# Sequence changes in a minibinder against alkB homolog 3

The target is the Fe2OG dioxygenase domain of human alpha-ketoglutarate-dependent dioxygenase alkB homolog 3.

Target sequence: TFNSLLCNLYRNEKDSVDWHSDDEPSLGRCPIIASLSFGATRTFEMRKKPPPEENGDYTYVERVKIPLDHGTLLIMEGATQADWQHRVPKEYHSREPRVNLTFRTVY

Starting binder sequence: QARLRILRPPDDDPAALADRAREFVPGVRAKPSRERRDELARLLESLRRDSEGDARERRRRYTRALVEFLESREPGRRDGDVGTLEI

In silico complex, binder last:
């Protein structure tokens, strides 16, 4: 029941997206986000947001690394955007292109 | 509670990948027009029907076709920036 699509092209290892969450209000509470990967494998990283009393200190937060291979469908749901950030860091080895199709529901 | 689901096909099957994408595309509300959505849908159908070569060759053609689709619509972006196209 997705109604929007964002396509992302990573031309090579230098293309990256820094830490962020998909938390704009139009996505509602606890959005369900589907990500379908084509081409080169890239590492998808998530890190948990620290509680407010730790003043944005990410030293001790929970971290996850997920290889997104060609053909992988990643579904994020629940508090993934409220409680976590994600990124696709640049890599230091030559990489062929990757395309990602991100499906979301906009309200 | 945060929940991740990761689904990987058992084989690298170009038809299966295209089928996954095709399940979601019809619901997308393209703005300002349906042109981009319809072009992508036609591309995915074409890729689904492509049975030439081995799986590695088909994967490369799939990816190249999608790259060309996206690059033709966002020329001239900076090094390091991810190309982004909203359908």

All structures and binding outcomes described here are computed predictions, and none has been measured experimentally.

1. The first design makes the swaps R5Y+R59T in the starting sequence. Binder Arg5 lies against target Ile75 and forms a salt bridge with Glu77, while binder Arg59 touches target His70. In the prediction, the variant looks like neither a better nor a worse binder than the parent sequence, which is retained. Tyr5 and Thr59 keep these neighbours and hydrogen-bond to target Glu77 and His70 respectively, perhaps compensating for the lost salt bridge.

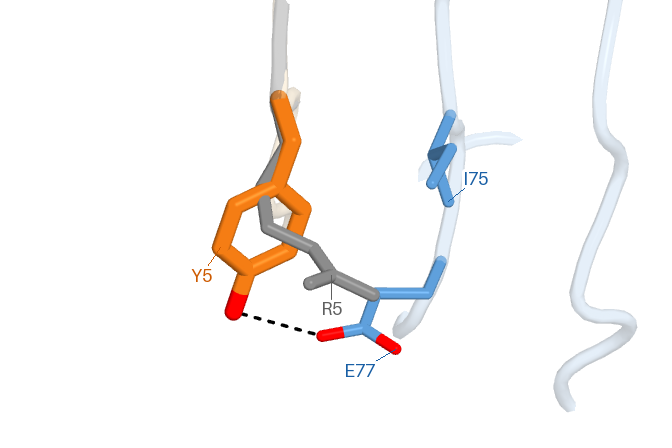
R5Y beside target Ile75 and Glu77, with the old side chain gray, the new one orange and target residues blue. These views use one predicted model apiece and draw its polar contacts as dashes; the description keeps to bonds found in a majority of the models.

2. In L7F+V28L, binder Leu7 is a strand residue paired with target Leu73, and binder Val28 is a loop residue touching target Asn3, Ser4, Leu5 and Phe103. I'd call the pair neutral for predicted binding, and it is not kept. Phe7 additionally reaches target Ile75, whereas Leu28 loses target Phe103. The effects may be small or may cancel.

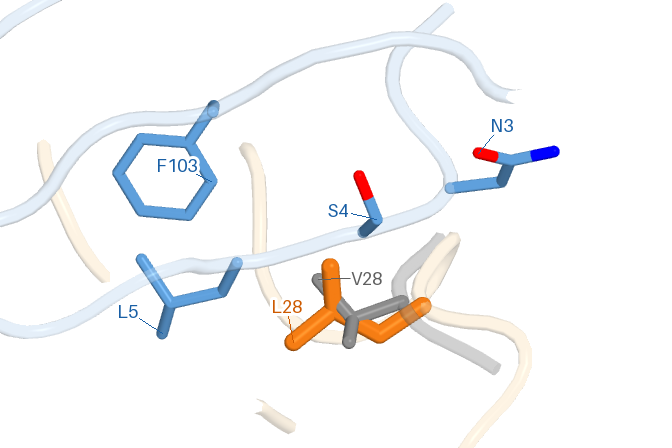
V28L with target Asn3, Ser4, Leu5 and Phe103.

3. L7G removes the binder side chain resting on target Leu73. If it is introduced, binding is expected to stay about the same, so the parent sequence stands. Gly7 preserves the backbone hydrogen bond to Leu73, suggesting that strand pairing matters more here than the side chain.

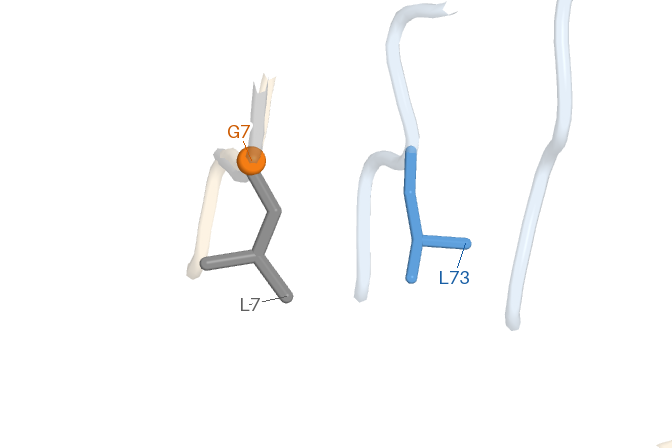
L7G beside target Leu73.

4. L17H+V28L combines the loop swap beside target Asn3 to Leu5 with one in the first helix, where binder Leu17 touches target Leu36, Phe38, His70 and Gly71. Predicted binding rises, and this design becomes the parent sequence. His17 keeps those neighbours except Leu36, and Leu28 this time retains target Phe103. Leucine may fill its site better, but this design alone cannot separate the swaps.

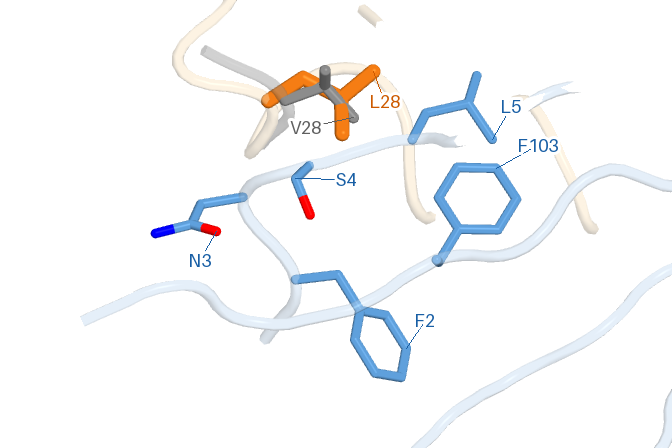
V28L with target Phe2 to Leu5 and Phe103.

5. L28V restores valine where binder Leu28 meets target Asn3, Ser4, Leu5 and Phe103. The modelled variant looks like a worse binder than the parent sequence and is discarded. Valine touches the same residues, so leucine's extra length probably gives a closer fit. Leu28 thus contributes alongside binder His17, although it brings no net gain in design 2.

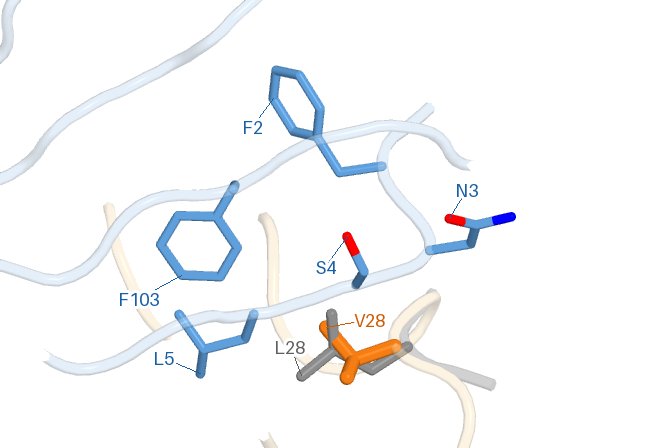
L28V with target Phe2 to Leu5 and Phe103.

6. I87L alters the binder's last residue, which meets target Leu5 through both packing and a backbone hydrogen bond. I'd call the swap neutral for computed binding, and Ile87 stays. Leucine preserves both interactions, suggesting that the position of the side-chain branch matters little here.

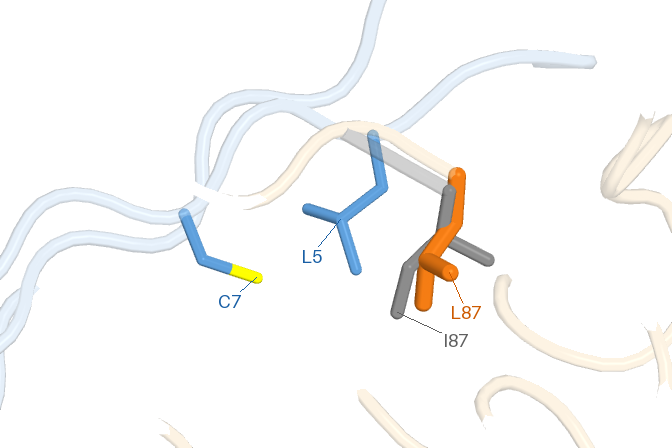
I87L near target Leu5 and Cys7.

7. D81G falls in the binder's third strand, where the Asp81 backbone hydrogen-bonds to target Arg11. With this swap, binding is predicted to improve slightly, and it is carried forward. Gly81 keeps the bond while nearby contacts shift: binder Arg78 gains target Val17, but binder Arg77 loses its salt bridge to target Asp15. Glycine's flexibility may let the segment settle, though the contacts give no clear explanation.

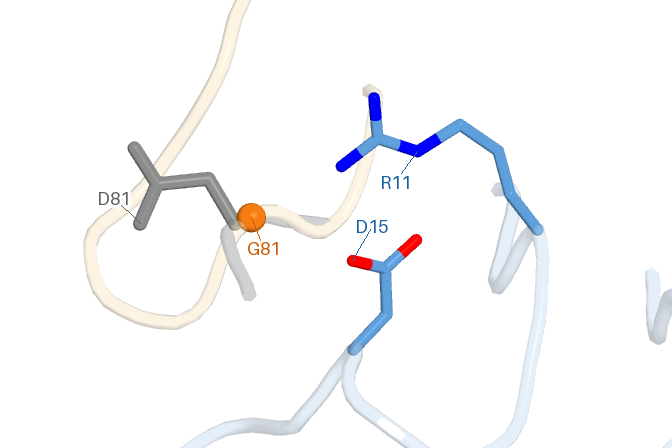
D81G near target Arg11 and Asp15.

8. L28R puts a charge where binder Leu28 lies against target Asn3, Ser4, Leu5 and Phe103. Modelled binding drops, and leucine is retained. Arg28 hydrogen-bonds to the Asn3 backbone but leaves the other residues, and binder Arg29 loses its own hold on Asn3. A charged group probably suits the nonpolar surface of Leu5 and Phe103 poorly.

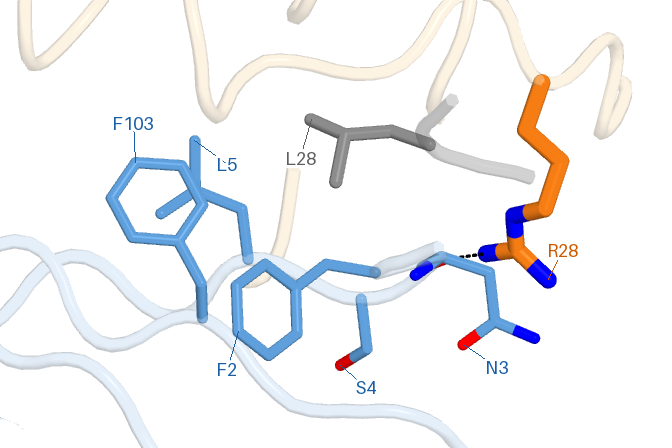
L28R with target Phe2 to Leu5 and Phe103.

9. L28I places an isomer of binder Leu28 against the same target patch. The variant looks level with the parent sequence in predicted binding and is not adopted. Ile28 still touches target Asn3, Ser4, Leu5 and Phe103. Together with the valine and arginine results, this suggests that the site, in this background, prefers an aliphatic side chain larger than valine.

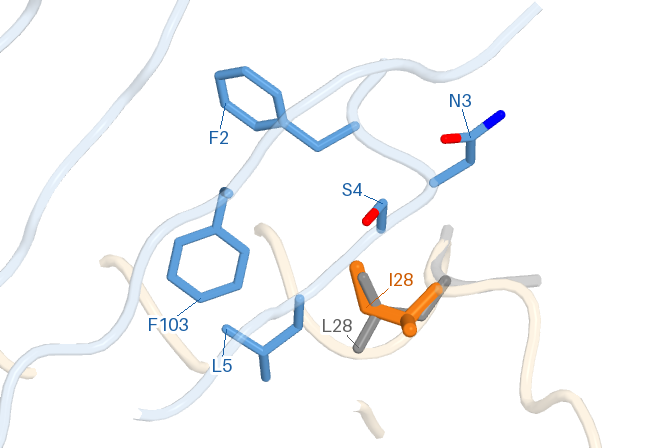
L28I with target Phe2 to Leu5 and Phe103.

10. R59S+V82Q changes binder Arg59, beside target His70, and binder Val82, a strand residue against target Asn8, Tyr10, Asp15 and Ser16. I'd call this pair a loser for predicted binding, and neither swap is kept. Ser59 hydrogen-bonds to target His70, and Gln82 to target Asn8, Tyr10 and the Ser16 backbone. These bonds may not repay the cost of stripping water from polar groups, but either swap could be responsible.

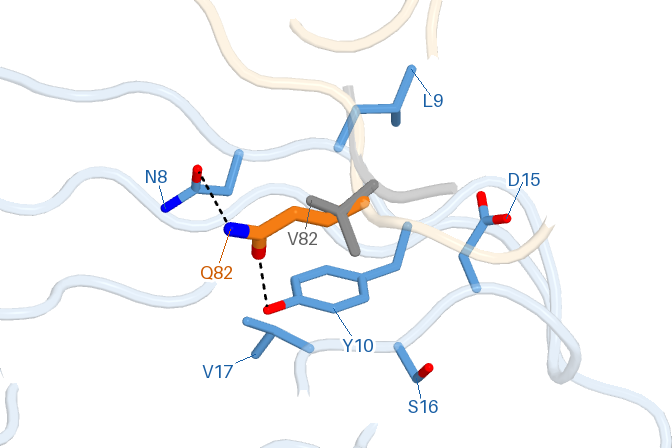
V82Q with target Asn8 to Tyr10 and Asp15 to Val17.

11. A2W+E86A enlarges binder Ala2, which touches target Ala79 and Thr80, and trims binder Glu86, which only grazes target Leu5 and Leu6. If both are introduced, binding is expected to weaken, so the parent sequence remains. Trp2 reaches target Trp84, while Ala86 stays marginal. The indole may be too bulky, or the glutamate may matter indirectly; the contacts do not decide.

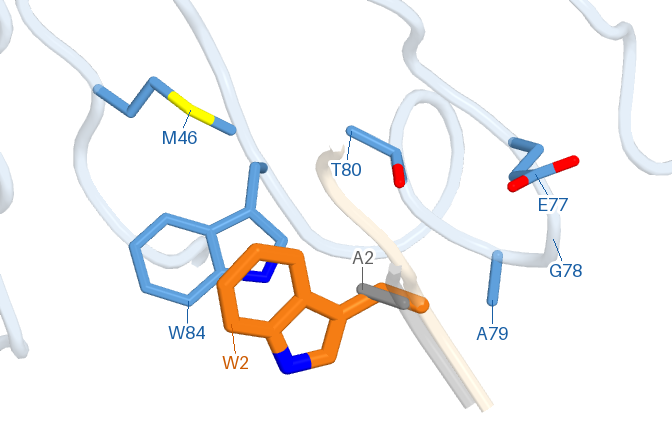
A2W with target Met46, Glu77 to Thr80 and Trp84.

12. L7F+E39A changes binder Leu7, on target Leu73, and binder Glu39, a second-helix residue with no persistent target contact. Predicted binding rises slightly, and both swaps enter the parent sequence. Phe7 again extends to target Ile75, while Ala39 remains off the interface. Broader nonpolar packing or alanine's preference for helices could help, but neither swap is tested alone.

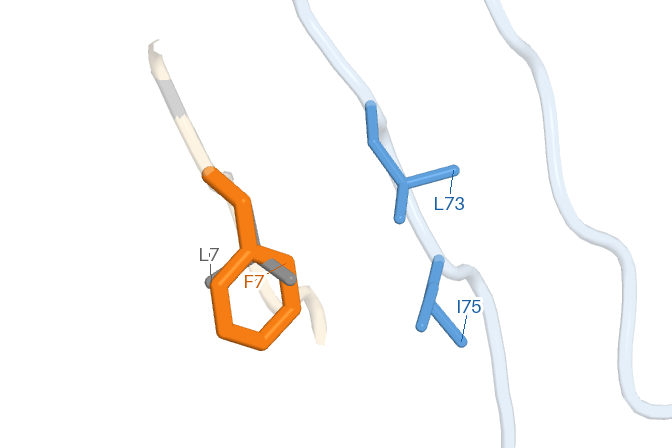
L7F beside target Leu73 and Ile75.

13. H17P lies early in the binder's first helix, where His17 touches target Phe38, His70 and Gly71 and hydrogen-bonds to the Gly71 backbone. The computed variant looks like a better binder than the parent sequence and replaces it. Pro17 gives up the hydrogen bond but adds target Leu36. Binder Ala18 now meets target Phe38, and the backbone of binder Pro14 bonds to target His70. Proline is often tolerated near the start of a helix, and its rigidity may position this segment.

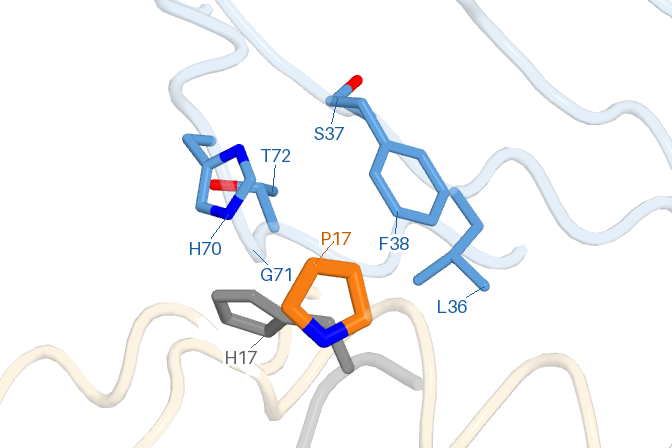
H17P with target Leu36 to Phe38 and His70 to Thr72.

14. A21L sits a helical turn further along, where binder Ala21 only brushes target Leu36, Leu101 and Phe103. I'd call it a loser by a large margin for predicted binding, and alanine stays. Leu21 makes contact with all of these, but binder Ala18 loses target Phe38. The apparent gap is probably too small for leucine, which may push the helix out of position.

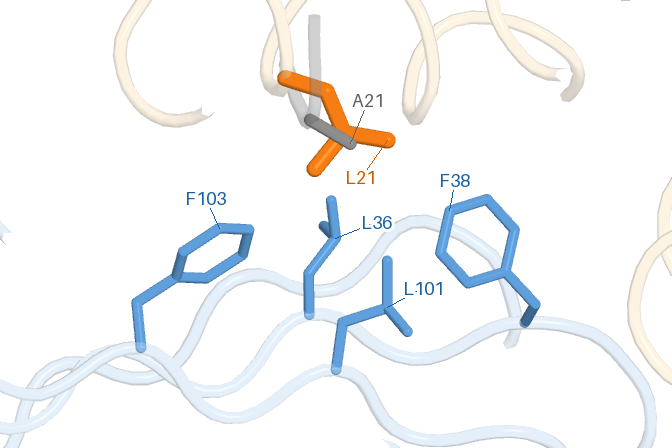
A21L with target Leu36, Phe38, Leu101 and Phe103.

15. L66M alters the third helix, where binder Leu66 rests on target Phe38 and Val99. With methionine there, binding is predicted to stay about the same, and the swap is not retained. Met66 keeps both neighbours and reaches target Leu101, suggesting that leucine already covers this nonpolar patch adequately.

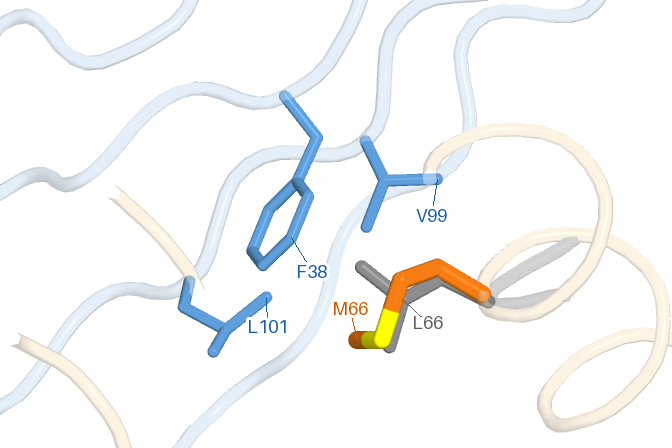
L66M with target Phe38, Val99 and Leu101.

16. R78F+D79Q changes binder Arg78, which touches target Val17, and binder Asp79, which scarcely reaches target Ser16 and Val17. Modelled binding stays level, leaving the parent sequence unchanged. Phe78 lies on target Leu9, and both new residues bond through their backbones to target Arg11. Binder Gly80 loses its backbone bond to target Ser16, so gains and losses may balance.

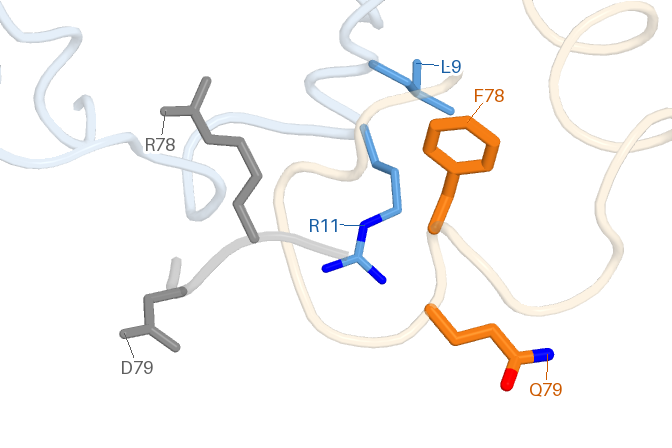
R78F+D79Q near target Leu9 and Arg11, with the old binder superimposed on the new pose.

The best design overall is design 13, which carries L7F+L17P+V28L+E39A+D81G relative to the start. It is predicted to bind far better than the starting binder, and its interface is modelled with confidence.

Final binder sequence: QARLRIFRPPDDDPAAPADRAREFVPGLRAKPSRERRDALARLLESLRRDSEGDARERRRRYTRALVEFLESREPGRRDGGVGTLEI

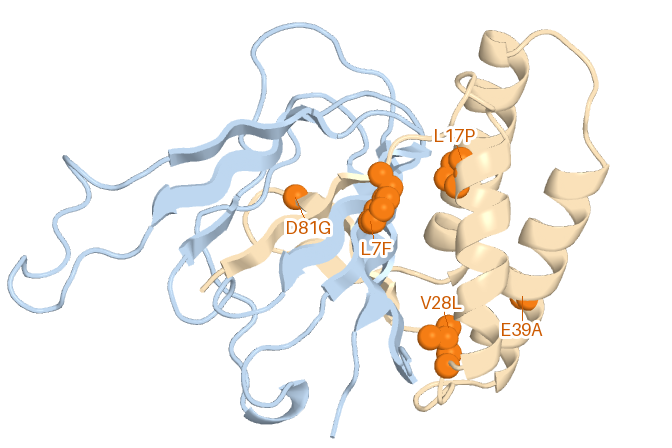
The final complex, with the target pale blue, the binder pale orange and side chains that differ from the start as orange spheres.

The predictions favor a binder that pairs its backbone with two target strands. Binder Arg3, Arg5 and Phe7 bond to target Glu77, Ile75 and Leu73, while binder Gly83, Leu85 and Ile87 bond to target Leu9, Cys7 and Leu5. Binder positions 5, 7 and 87 tolerate the alternatives tried, all of which preserve this pairing, and glycine is slightly preferred to aspartate at 81.

Side chains appear to matter most along the target's nonpolar face, including Leu5, Leu36, Phe38 and Phe103. Here the predictions favor proline over histidine at binder position 17, a small alanine at 21, and leucine or isoleucine at 28, with either leucine or methionine serving at 66. They disfavor leucine at 21 most strongly, and also arginine or valine at 28 and the combinations R59S+V82Q and A2W+E86A. Several of these add contacts while lowering predicted binding, so a side chain's fit to its site appears a better guide than how much of the target it touches.